# Minibinder mutations against a DUF4174 protein

The target was a DUF4174 domain-containing protein from Flavobacteriaceae.

Target sequence: MRQRLLLIIVFLLMNSMLQAQDLKDFRWKNRILLIMEPEGDLTKGKDQIELFSVYEQEMTERDLIIFVYDGKTMRDKTMKKLSSNVQNIPYKNFQGLILIGKDGGVKFKEGFTIDPMLIFEIIDSMPMRQSEIKNTP

Starting binder: MPEQILREMEQLPSAEAQKARIREYIADYERKAARGEMTEEDRGMYAALKAVLAGDIDFAPLGEQLPDLSPEMRQEFIRFAARLQQIVQQQ

All structures and outcomes here were computed, not measured, and real binding may differ.

## A60L

A60L gave a predicted gain and became the running best. Binder Ala60 had touched target Phe108 and made a backbone hydrogen bond with Lys107, whereas leucine lay against Lys109. Some other contacts disappeared, but binder Ala82 and Gln86 gained contacts with target Glu121. A larger hydrophobic side chain probably suited the aliphatic stem of Lys109.

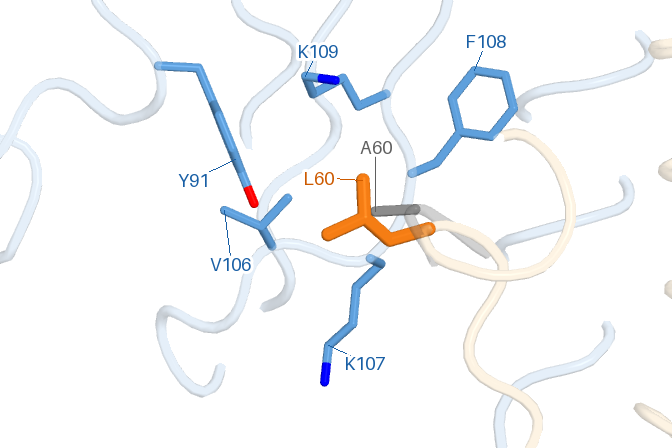
A60L near target Lys107, Phe108 and Lys109, with the old side chain gray, the new one orange and target residues blue. Throughout, dashed lines are the polar contacts of just the one model drawn; the discussion ignores those that don't recur across predictions.

## F59H, Q75N, R83G

The calculation strongly disfavored F59H with Q75N and R83G. Binder Phe59 had covered target Ile122, Gln75 had contacted Thr113, Ile114 and Leu118, and Arg83 had formed a salt bridge with Glu121. The variant could not be placed reliably, and no single mutation could be blamed.

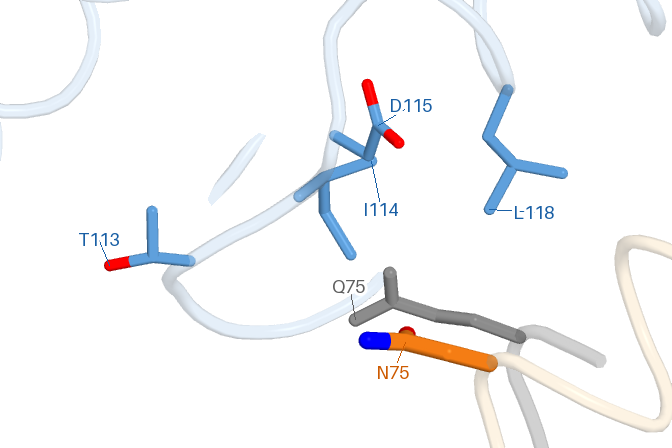
Q75N beside target Thr113, Ile114 and Leu118.

## L60A, A82I, Q85N

With L60A, A82I and Q85N, the modelled interaction got much weaker. Binder Ala60 only grazed target Lys109, Ile82 kept alanine's partners, and Asn85 lost Ser125. Binder Arg79 and Gln86 also shed contacts. Crowding by isoleucine may have added to the cost of giving up leucine.

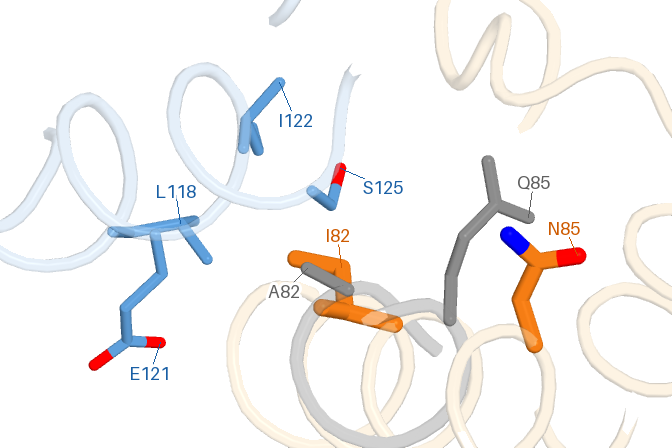
A82I and Q85N facing target Glu121, Ile122 and Ser125.

## E64M, Q75L

E64M with Q75L left the prediction essentially unchanged, and neither was kept. Binder Met64 gave up a salt bridge to target Lys109, while Leu75 traded a hydrogen bond to the Thr113 backbone for packing against Phe108 and Glu110. The effects may have cancelled, or both may have been small.

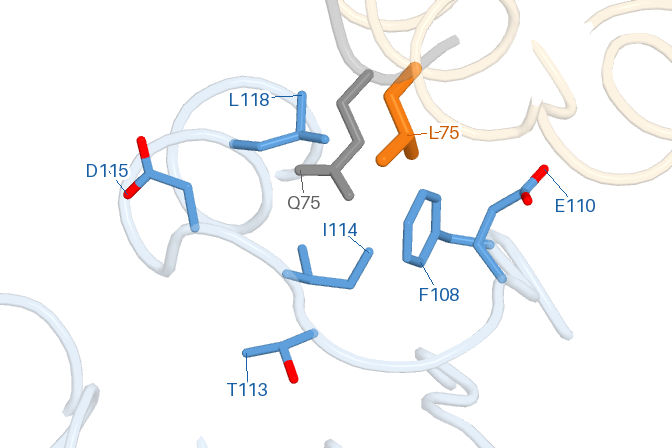
Q75L among target Phe108, Glu110, Ile114 and Leu118.

## L60Q

L60Q brought a predicted loss. Glutamine left target Lys109 for Tyr91 and Val106, hydrogen bonding to the tyrosine. Binder Phe59 regained a bond to the target backbone, while Gln75 lost one. The new polar contact apparently could not replace leucine's packing.

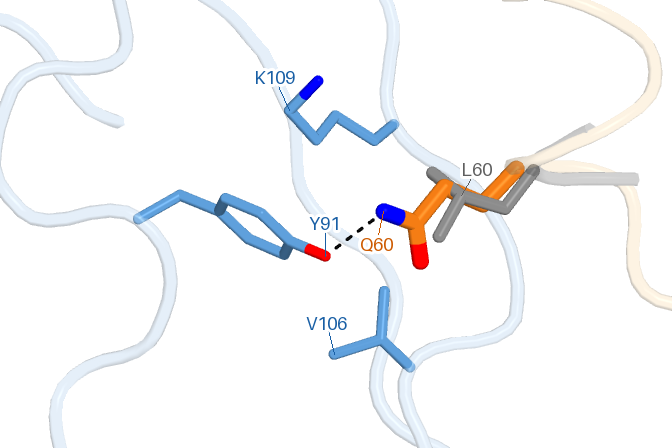
L60Q with target Tyr91, Val106 and Lys109.

## R79Y, A82P, Q89N

R79Y, A82P and Q89N together were heavily disfavored by the calculation, and no dependable binding pose emerged. Binder Arg79 had formed salt bridges with target Asp115 and Glu121, Ala82 had rested on Glu121 and Ile122, and Gln89 had contacted Ser125 and Pro127. Likely causes were the missing charge and a proline, which lacks a backbone hydrogen bond donor, inside a helix.

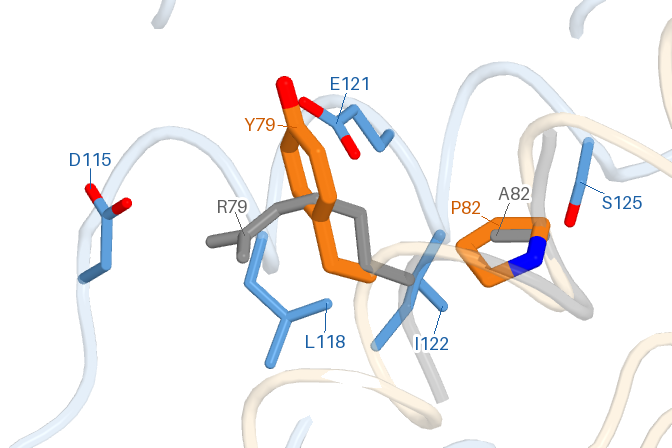
R79Y and A82P laid onto the earlier pose, near target Asp115, Glu121 and Ile122.

## F59G, L60D

A large predicted loss followed F59G with L60D. Binder Phe59 and Leu60 had leaned on target Ile122 and Lys109, respectively. In the shifted pose, Gly59 just brushed target Val106 and Asp60 found no stable partner. Removing neighboring hydrophobic side chains probably loosened this anchor, and glycine may also have destabilized the helix.

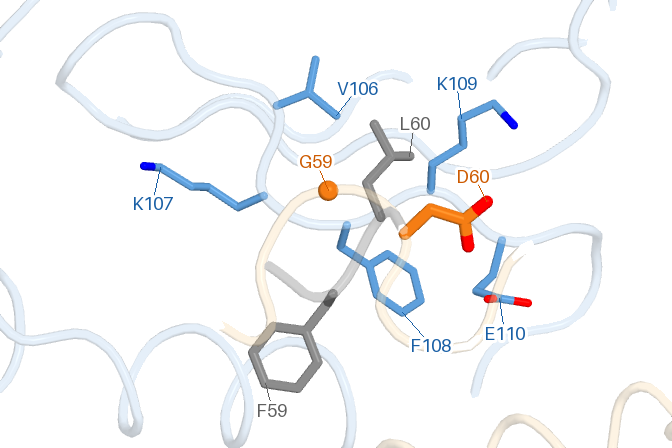
F59G and L60D along target Val106 to Glu110, with the old binder laid onto the new pose.

## R74W

R74W alone made the modelled interaction far weaker. Binder Arg74 had formed a salt bridge with target Glu110, and with tryptophan the binder's placement became uncertain. A bulky, neutral ring seemed a poor substitute for that charge pair.

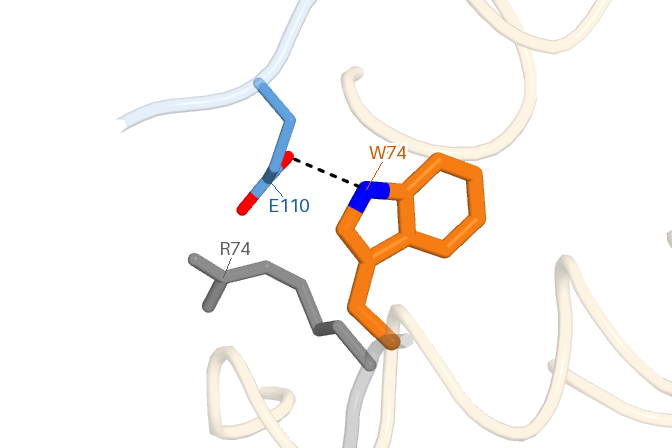
R74W next to target Glu110.

## R74D

The calculation sharply disfavored R74D. Aspartate put a negative charge close to target Glu110, turning an attraction into a likely repulsion. Together with the tryptophan variant, this suggested that the positive charge mattered at binder position 74.

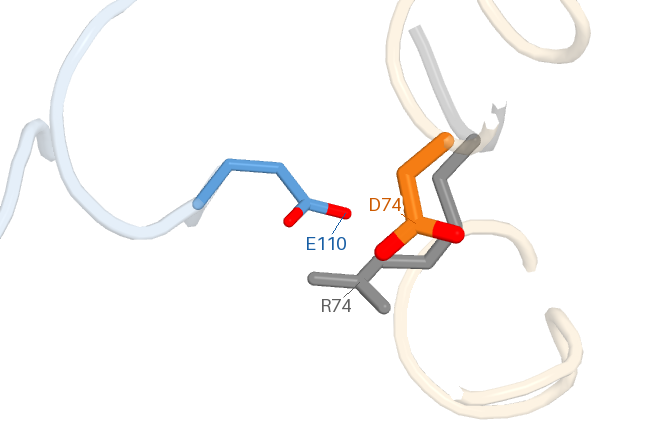
R74D next to target Glu110.

## P61A, Q85K, Q90R

P61A, Q85K and Q90R were favored by the calculation and joined the running best. Binder position 61 had no lasting target contact before or after, Lys85 touched target Ser125 as glutamine had, and Arg90 lost a marginal contact with Gln130. Binder Gln75 also let go of target Thr113 and Ile114. These contacts did not explain the gain.

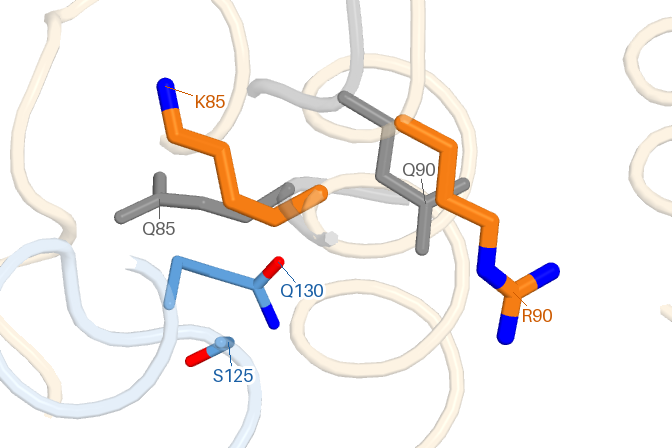
Q85K and Q90R near target Ser125 and Gln130.

## R74Y, R79M, R83M

Combining R74Y, R79M and R83M produced a large predicted loss, with no trustworthy pose. The binder's three arginines had faced target Glu110, Asp115 and Glu121. Neutral replacements presumably left this acidic surface unmatched, though losing Arg74 alone might have been enough.

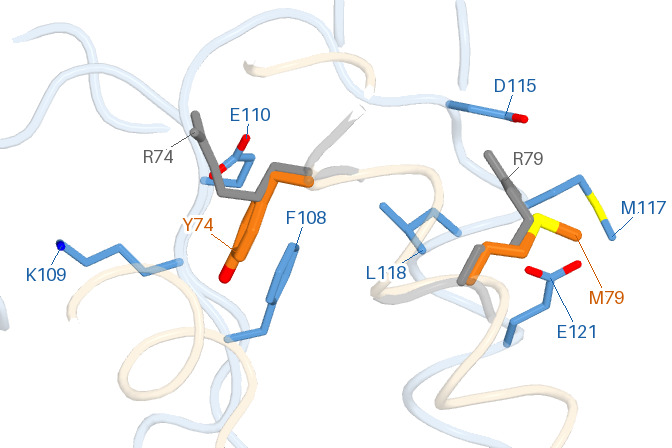
R79M and R74Y laid onto the earlier pose, near target Glu110, Asp115 and Glu121.

## P67S, Q89N

The modelled interaction got stronger with P67S and Q89N, and both were carried forward. Binder position 67, in a loop, remained without a target partner. Asn89 lost glutamine's hydrogen bond to the target Ser125 backbone, while binder Gln75 gained one to Glu110. The benefit may have been indirect and could not be assigned to either mutation.

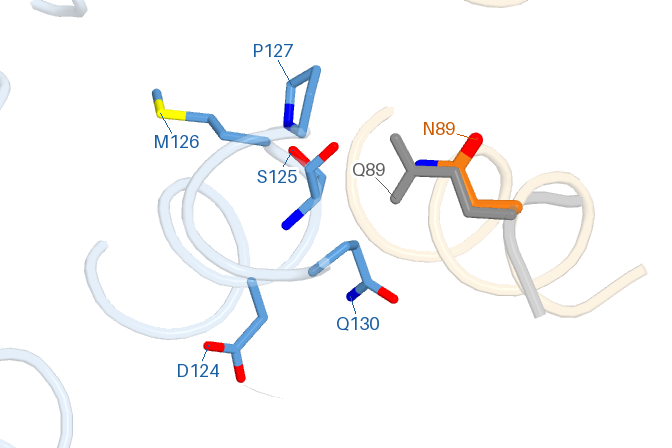
Q89N beside target Ser125, Pro127 and Gln130.

## E64K, P71K, A82M

The variant carrying E64K, P71K and A82M was disfavored by the calculation. Binder position 64 stayed unengaged, Lys71 reached target Glu110 and the backbone of Phe112 and Thr113, and Met82 added Ser125. However, binder Gln75 lost target Glu110, and Ile78 lost Ile122. The longer side chains may have displaced more useful contacts than they made.

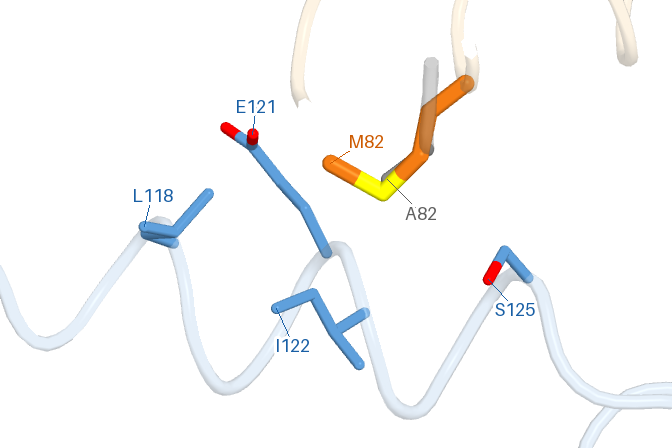
A82M facing target Glu121, Ile122 and Ser125.

## I78S, A82N, R83N

I78S, A82N and R83N greatly weakened the modelled interaction. Binder Ser78 touched target Leu118 in place of Phe108 and Ile122, and Asn83 lacked the salt bridge to Glu121. Binder Asn82 hydrogen bonded to target Ser125 and the Glu121 backbone, apparently too little to offset the lost packing and charge.

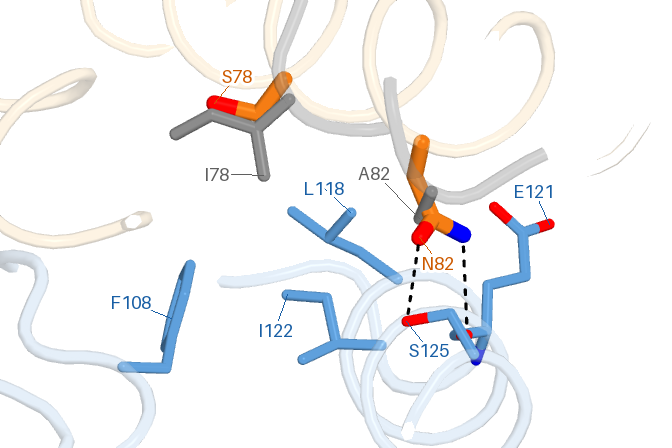
A82N and I78S near target Phe108, Leu118, Glu121 and Ile122.

## L60I

L60I made no appreciable predicted difference, so leucine stayed. Isoleucine kept the packing on target Lys107, Phe108 and Lys109 but missed Val106. Hydrophobic bulk seemed to matter more than exact shape.

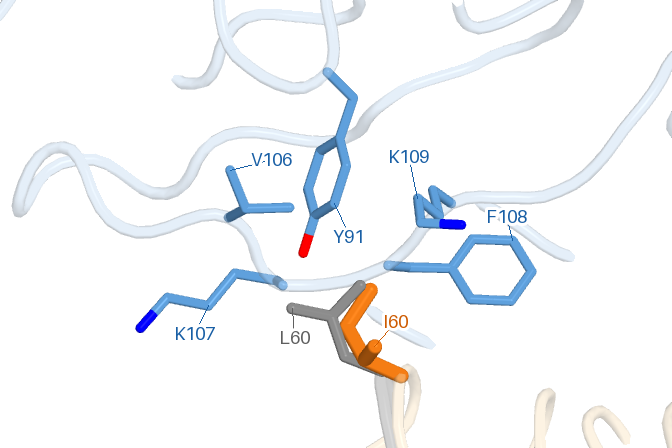
L60I along target Val106 to Lys109.

## L60D

On its own, L60D gave a predicted loss. Aspartate formed a salt bridge with target Lys109 and a backbone hydrogen bond with Lys107, but gave up leucine's packing across Val106 to Lys109. As with glutamine, polar bonds appeared to be worth less here than hydrophobic cover.

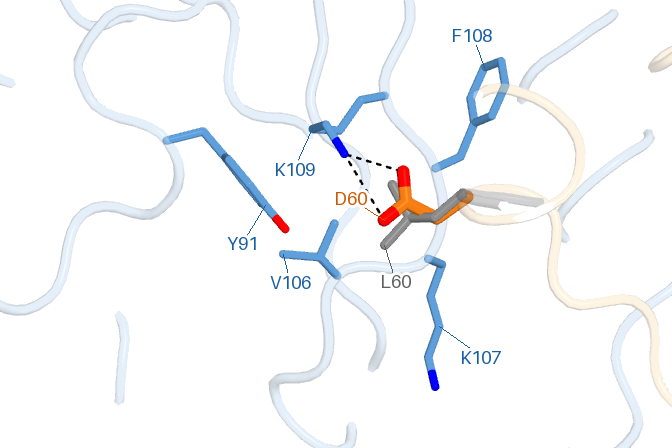
L60D near target Lys107 and Lys109.

## Final design: A60L, P61A, P67S, Q85K, Q89N, Q90R

The best design overall showed a large predicted gain over the start, with a confidently modelled interface.

Final binder: MPEQILREMEQLPSAEAQKARIREYIADYERKAARGEMTEEDRGMYAALKAVLAGDIDFLALGEQLSDLSPEMRQEFIRFAARLKQIVNRQ

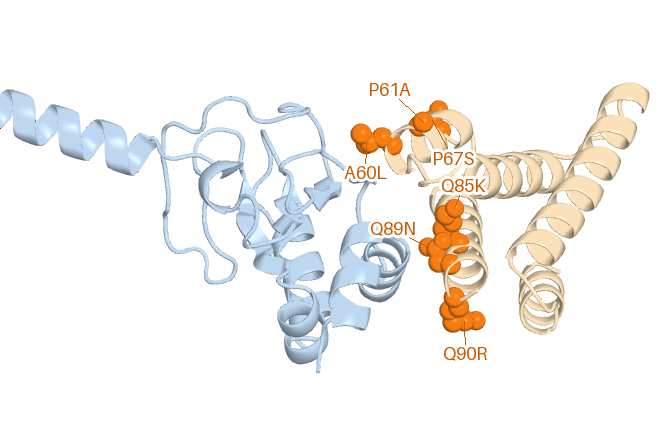
The final complex, with the target pale blue, the binder pale orange and side chains that differ from the start as orange spheres.

## What the predictions favored

The predictions favored hydrophobic packing flanked by positive charge. Binder Phe59 and Ile78 covered target Phe108 and Ile122, while position 60 did best with leucine or isoleucine against the strand from Lys107 to Lys109. Binder Arg74 paired with target Glu110, Arg79 with Asp115 and Glu121, and Arg83 with Glu121. The evidence was firmest at positions 60 and 74, since the others changed only in combinations.

Binder Gln75 and Gln86 supplied hydrogen bonds, Lys85 touched target Ser125, and the small Ala82 sat against Glu121 and Ile122. Every variant replacing that alanine was disfavored, though each carried other mutations. The calculations argued against removing the three arginines, placing an acid opposite target Glu110, or exchanging hydrophobic contacts for polar ones, even when a new hydrogen bond or salt bridge formed.